The target was a DUF3088 domain-containing protein, and the binder was a nanobody of 122 residues. The binding site consisted mostly of loops, bordered by a few strand residues and part of a helix, and it mixed charged side chains with nonpolar patches and exposed backbone.

Target sequence: MSRDILYLLKHDFREGPGAAFYCPECTQITGVLALYPQLRHALDVRYVDFPRPRAEIIALIGEANQSCPVLILGDAKRGRVKGVKVETFGDRRFVAGAEEIGKCFSQVHGVGRPH

Starting nanobody: QVQLQESGGGSVQAGGSLKLSCAASGRTSGPLQMGWFRQAPGQDREFVATIYYDGSTYYADSVKGRFTISRDNAKNTGYLQMNSLKPEDTAVYYCAAGNSDRVTKADKANYWGQGTQVTVSS

Modelled complex:
């Protein structure tokens, strides 16, 4: 069974001079995984470096969709995910951004809903 | 706080060119991603182009090959070179900026300019 793939940015990335950064949307999703450890086991969680191009993501869902976090849906036979914006690239379906991913986790994996 | 000021708008004939500028002033905690959106009367604001601090770029399909986004980090200024203009490009053009990995979405931009009008006559 192919698992959904969750792409997150590695923390402490650099962009320009000064302190390291983290991706706030990615940390929202990381927080959900910490609250529901069973969810982590259901996902193929992958981390990418900050600089573009993000070749792994591009190969799966195209250059326009490489922003993180992004959830690439692995089960092509899964039915509709109510109230979640599901996007497509070729045969692949994906969910972009922490808000929509959180909603998707709630419906698909039965974890708490984002408030 | 960052303030953005657009310039370079105006009227041109179809097939003409314009170059928009966006000067950023003030300070944020890190490098800004810069982009352009546009809004025709009665329409929602539409993404046009984004340039990240590292120079990588993205364009809406409707402008690919005709528009070029660039930046001069020393001047804190972004530019949008618009070639082969069409009447459909007529809109108010807004400079936008933010720190988000998704600055291509209007709701993820932190700062906005006042807008500059571009009018393309047929």
């Amino acid at each position: 069974m192919s698992r959904d793939i969750l792409y997150l940015l590695k923390h402490d990335f650099r962009e320009g001079p000064g302190a390291a950064f983290y991706c706030p949307e990615c940390t929202q999703i990381t927080g959900v995984l910490a609250l529901y450890p069973q969810l982590r086991h259901a996902l193929d969680v992958r981390y990418v470096d900050f600089p573009r191009p993000r070749a792994e993501i591009i190969a799966l869902i195209g250059e326009a969709n490489q922003s993180c976090p992004v959830l690439i849906l692995g089960d092509a036979k899964r039915g509709r995910v109510k109230g979640v914006k599901v996007e497509t690239f070729g045969d692949r379906r994906f969910v972009a951004g922490a808000e929509e991913i959180g909603k998707c986790f709630s419906q698909v994996h039965g974890v708490g809903r984002p408030h | 706080q960052v303030q953005l000021q657009e310039s370079g708008g105006g009227s041109v004939q179809a097939g003409g060119s314009l170059k928009l500028s966006c000067a950023a002033s003030g300070r944020t905690s890190g490098p800004l991603q810069m982009g352009w959106f546009r809004q025709a009367p009665g329409q929602d604001r539409e993404f046009v182009a984004t340039i990240y601090y590292d120079g990588s770029t993205y364009y809406a399909d409707s402008v690919k090959g005709r528009f070029t986004i660039s930046r001069d980090n020393a001047k804190n200024t972004g530019y949008l070179q618009m070639n082969s203009l069409k009447p459909e490009d007529t809109a108010v053009y807004y400079c936008a900026a933010g720190n988000s990995d998704r600055v291509t979405k209007a709701d993820k931009a932190n700062y906005w300019g006042q807008g500059t009008q571009v009018t393309v006559s047929s």

All structures and binding outcomes here came from a prediction model, and none was measured in the laboratory. Numbering runs sequentially along each chain and follows no antibody scheme.

At the start, the nanobody used all three of its binding loops. In CDR1, P31 rested on target F21, and Q33 hydrogen-bonded to target E15. In CDR2, Y52 and Y58 lay against target R52, while Y53 covered target E15 and G16. In CDR3, D101 and R102 met the target loop around S67.

Round 1 introduced Y53H and Y58P, and with them the binder's engagement was predicted to be impaired. Besides packing on target R52, E63 and Q66, Y58 had hydrogen-bonded to R52 and Q66. Proline has neither the reach nor the hydroxyl for this, and histidine offers a smaller ring at 53. The model could not place the variant confidently, so its contacts were unknown, and the starting design stayed.

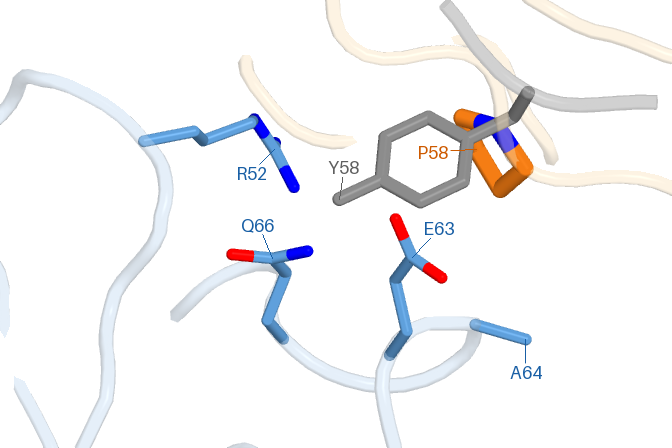
Y58P near target R52, E63 and Q66, with the old side chain in gray, the new one in orange and target residues in blue. Dashes in these pictures mark polar contacts in a single prediction; the description keeps to bonds found in a majority of the models.

Round 2 made G98T and R102F in CDR3, and the prediction placed the pair far above the best design so far. R102 had hydrogen-bonded to the backbone of target S67, C68 and P69. F102 gave up those bonds but packed on all three residues, along with E25, A96 and G97, suggesting that this patch suited a flat, nonpolar ring. Position 98 made no steady contact before or after, although threonine may have stiffened the loop, so the credit could not be divided.

Elsewhere, binder K64 and K108 gained salt bridges to target E63 and E25 respectively, while Y58 lost its hold on target R52 and Q66. Both mutations were carried forward.

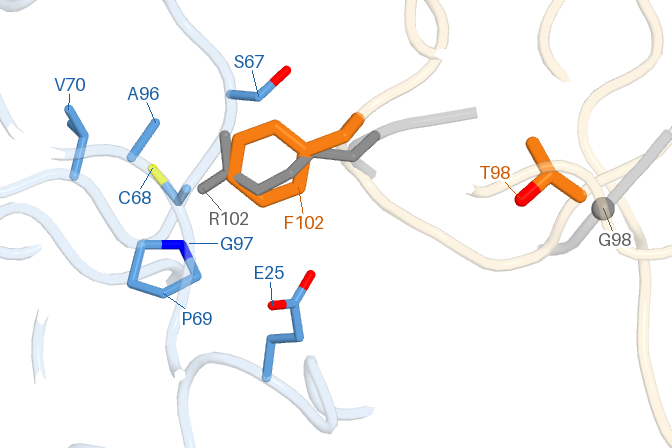
R102F and G98T, with target E25, S67 to V70, A96 and G97.

In round 3, the predicted effect of Y53D and Y58K was strongly detrimental. D53 put a negative charge beside target E15, where tyrosine had packed, and probably repelled it. K58 left target E63 for A64. Binder Q33 and Y52 also lost their hydrogen bonds, and K64 its salt bridge. Neither mutation was kept.

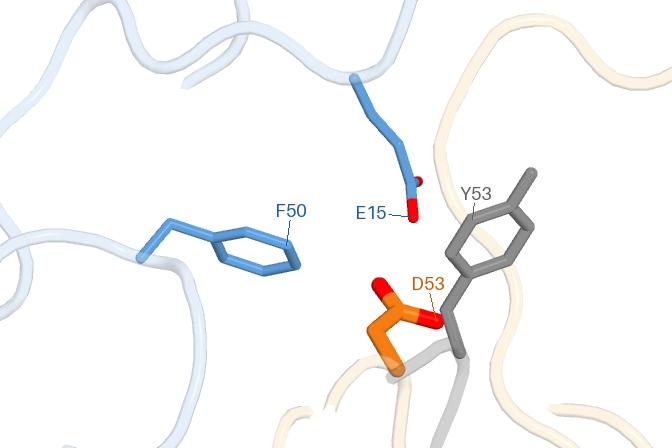
Y53D near target E15 and F50, with the old binder laid onto the new pose.

Round 4 tested L32I in CDR1, which, according to the model, left binding essentially unaffected. Neither of these similar hydrophobic side chains touched the target steadily, and leucine stayed.

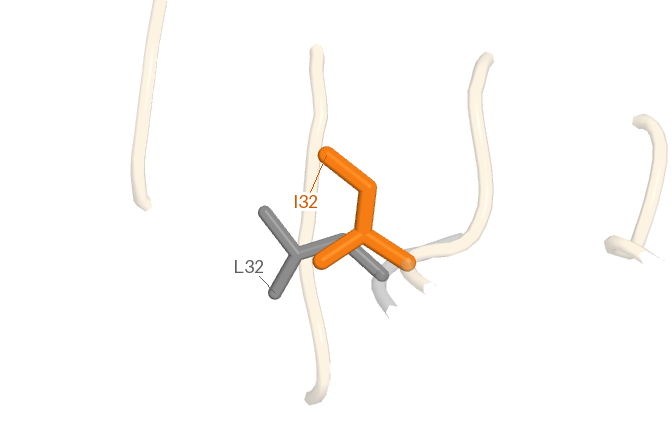
L32I, with no target residue close enough to be drawn.

Round 5 brought S56N in CDR2, and from what the model said, it likely had little effect on binding. Serine had made no steady contact, whereas the longer asparagine hydrogen-bonded to the backbone of target R52. However, binder D101 lost its salt bridge to that arginine, which may have cancelled the gain. The round 2 design remained the best so far.

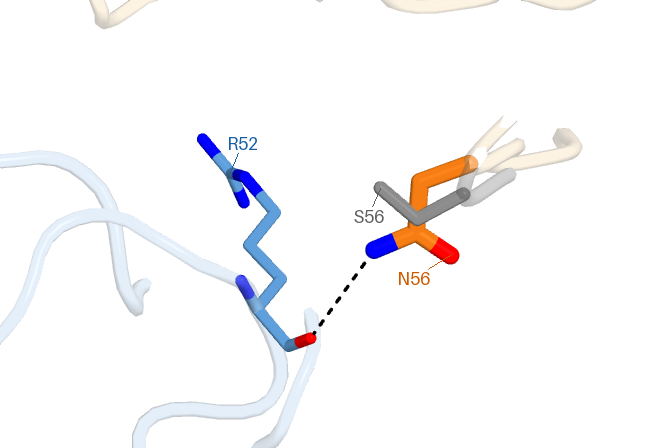
S56N beside target R52.

When the binder took on P31I and D107R in round 6, its predicted engagement was roughly preserved. P31 had packed on target E15 and F21, and isoleucine held neither. CDR3 position 107 had no steady partner with either charge. The contacts did not explain why the lost packing cost nothing, and the pair was set aside.

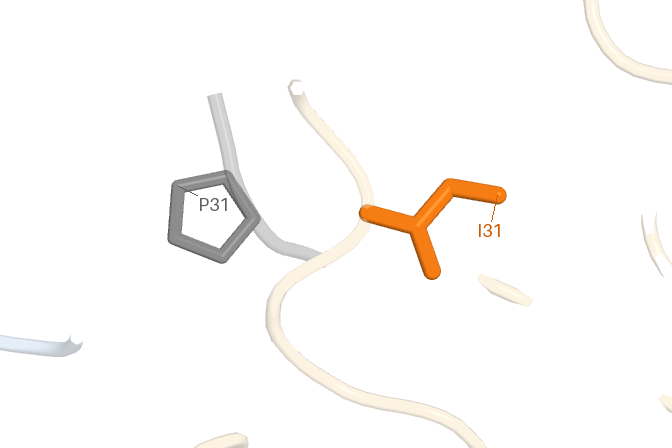
P31I, with the old binder laid onto the new pose and no target residue near enough to be drawn.

In round 7, Y52Q and F102H were predicted to fall below the best design so far. Binder Y52 had packed on target F50 and R52 and hydrogen-bonded to the latter, while glutamine only grazed E15 and R52. H102 kept much of the ring packing and added hydrogen bonds to target E25 and the backbone of P69 and G97. Binder S100 also bonded to E25. Burying polar groups means stripping away their water, which may be why the extra bonds did not rescue this pair.

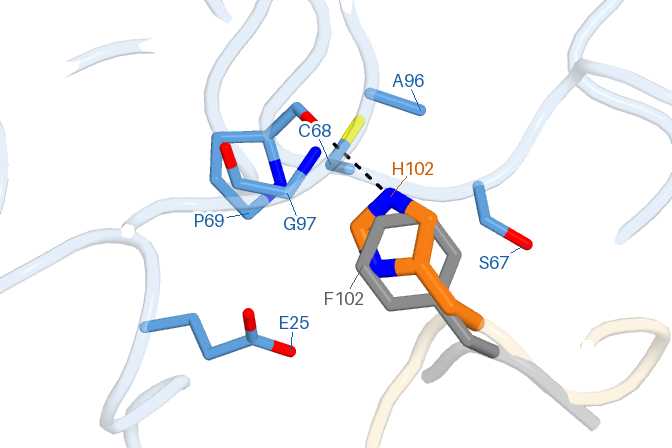
F102H among target E25, S67, C68, P69, A96 and G97.

Round 8 combined Y52D and F102N, and the computed effect was severely detrimental. No reliable pose emerged. Two rings that had packed on the target, around F50 and P69, became short polar side chains that presumably could not cover those surfaces. The pair was discarded.

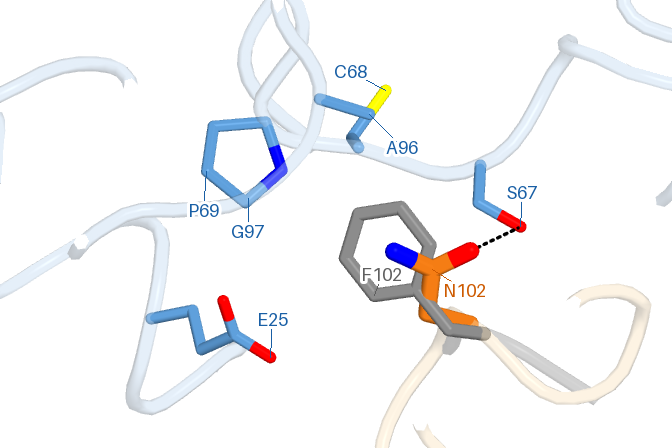
F102N with target E25, S67 to P69, A96 and G97.

Round 9 tried Y58N and S100N, which the model expected to decrease binding sharply. Y58 had packed on target E63, whereas N58 only brushed E63 and A64. CDR3 position 100 skimmed target E25 with either side chain, and binder Y53 lost contact with target P17. Removing the ring at 58 was a plausible cause, though it was not tested alone. Neither mutation was kept.

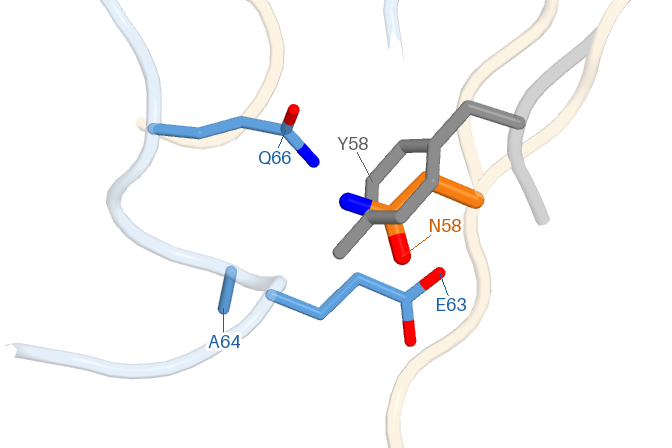
Y58N near target E63, A64 and Q66.

Round 10 made the single mutation D101V, and the model said it likely diminished binding greatly. D101 had formed salt bridges with target R52 and R54, hydrogen-bonded to the backbone of C68, and packed on L9 and S67. Its own backbone bonded to target R52 and S67. Valine cannot pair with arginine or accept a side-chain hydrogen bond, and the variant had no trustworthy pose. The aspartate, which stayed, appeared to be an anchor.

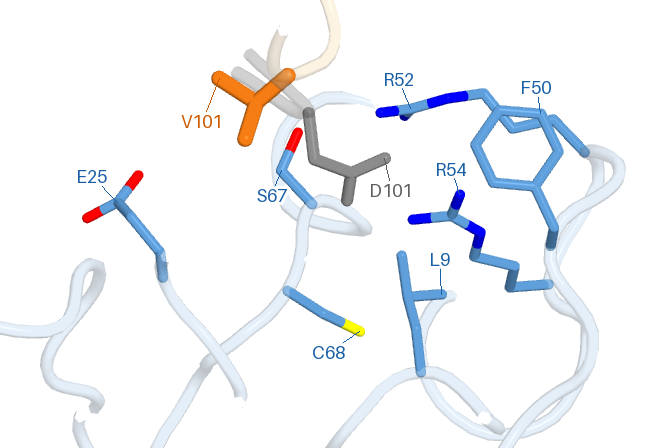
D101V laid onto the earlier design's pose, with target L9, R52, R54, S67 and C68.

With Y52L in round 11, the binder's engagement was predicted to be enhanced. Leucine gave up the tyrosine's hydrogen bond and its packing on target F50, and only lightly touched target R52. Binder Y58 regained its packing on that arginine, although Y53 left target P17 and binder K64 lost its salt bridge. The contacts did not readily explain the gain, but a compact nonpolar residue may have let Y58 settle better. Y52L was carried forward.

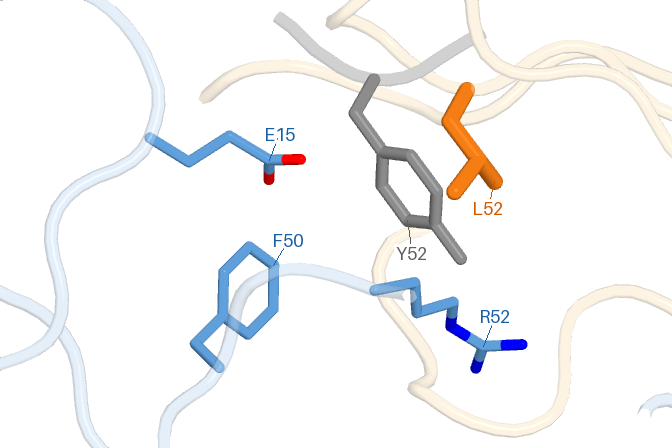
Y52L near target E15, F50 and R52.

Round 12 paired S56N with K105R, and the prediction put them above the best design so far. This time N56 made only glancing contact with target R52. In CDR3, R105 kept the lysine's salt bridge to target E87 and also its closeness to the like-charged target K85. Arginine's broader charged group may have fitted E87 better, but S56N had been tested alone only before Y52L, so either mutation could have contributed. Both were kept.

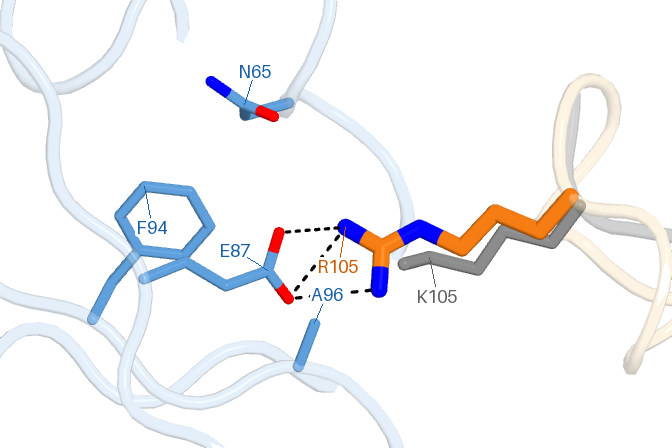
K105R with target N65, E87, F94 and A96.

In round 13, the modelled effect of D101S and F102R was heavily detrimental, and the pose became uncertain. Serine removed the charge that paired with target R52 and R54, while arginine replaced the ring lying on target S67 to P69. The starting design had bound in a modelled pose with R102, so losing the aspartate probably mattered here too. Both were dropped.

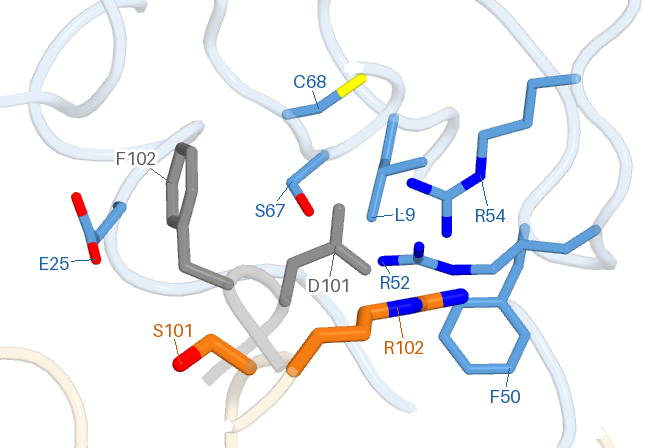
F102R and D101S laid onto the earlier design's pose, with target E25, R52, R54, S67 and C68.

Round 14 tested P31I alone, and according to the model it decreased binding greatly. The packing on target E15 and F21 vanished again, and binder Y58 also came away from target E63. Proline may have held CDR1 in shape, and it was retained. The tolerance seen in round 6 evidently depended on context, either the accompanying D107R or the earlier design.

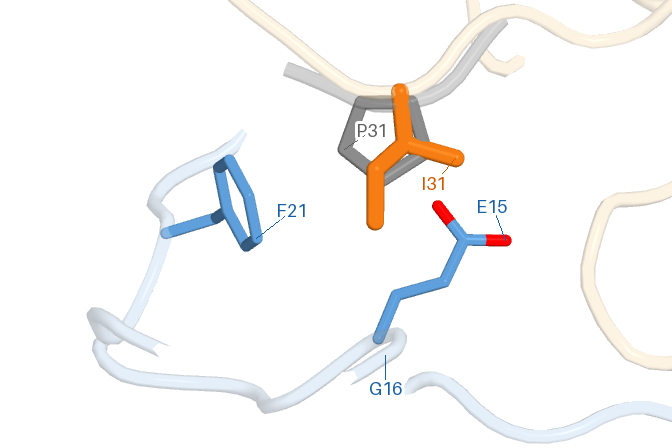
P31I near target E15, G16 and F21.

Round 15 introduced Y53H and F102V, which the model said likely weakened binding by a wide margin. There was no dependable pose to inspect. Y53 had covered target E15 and G16, and F102 had stretched from target E25 to G97. Valine is nonpolar but probably too small for that patch, although Y53H may have shared the blame. Neither was kept.

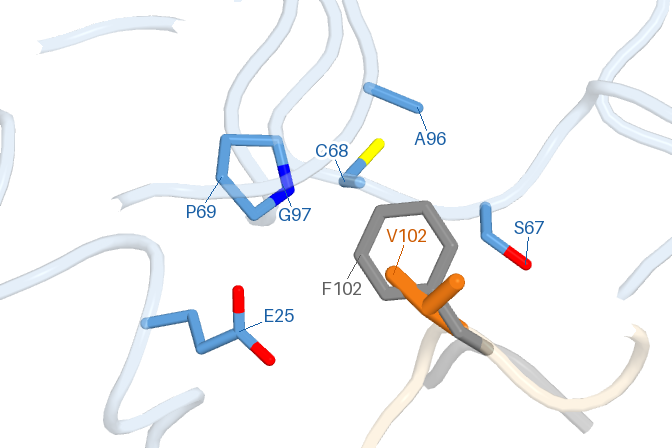
F102V with target E25, S67 to P69, A96 and G97.

When the binder took on Y58R and V103L in round 16, its predicted engagement was badly impaired. R58 exchanged the tyrosine's packing on target R52 and E63 for a hydrogen bond to the backbone of A64. In CDR3, L103 packed on target R52, which valine had only grazed, but binder R105 lost its salt bridge to target E87. Like lysine earlier, arginine seemed a poor substitute for the ring, and the pair was discarded.

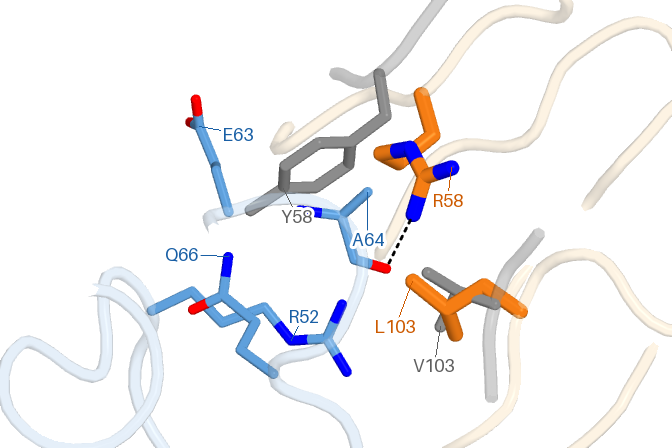
Y58R and V103L with target R52, E63, A64 and Q66.

The best design overall came from round 12 and carried Y52L, S56N, G98T, R102F and K105R. It was predicted to bind far better than the start, with a confidently modelled interface.

Final nanobody: QVQLQESGGGSVQAGGSLKLSCAASGRTSGPLQMGWFRQAPGQDREFVATILYDGNTYYADSVKGRFTISRDNAKNTGYLQMNSLKPEDTAVYYCAATNSDFVTRADKANYWGQGTQVTVSS

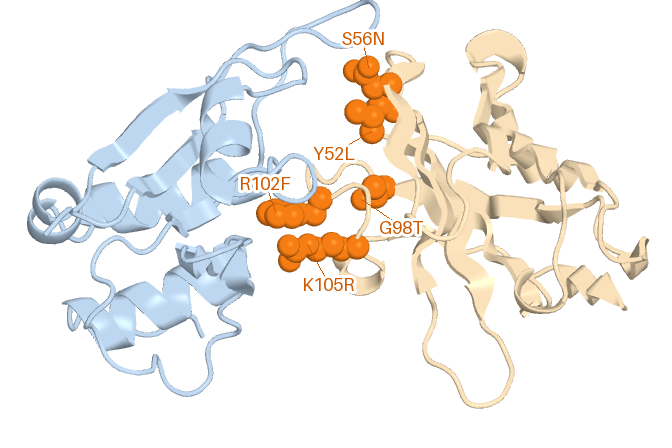
The whole final complex, with the target in pale blue, the binder in pale orange and the side chains that differ from the start as orange spheres.

For this target, the predictions favored a CDR3 with aspartate at 101, facing target R52 and R54, and phenylalanine at 102, lying over target S67 to P69, A96 and G97. Basic residues at binder positions 105 and 108 added salt bridges to target E87 and E25. In CDR2, the model preferred leucine to tyrosine at 52, and tyrosines at 53 and 58, though these two were only ever replaced in paired mutations. In CDR1, P31 packed on target E15 and F21, and Q33 hydrogen-bonded to E15.

The predictions argued against removing the charge at 101, putting smaller or polar residues at 102, placing an acid beside target E15, and giving up the ring at 58 or the proline at 31. Added hydrogen bonds alone did not signal a better design, and a mutation tolerated in one design could be costly in another.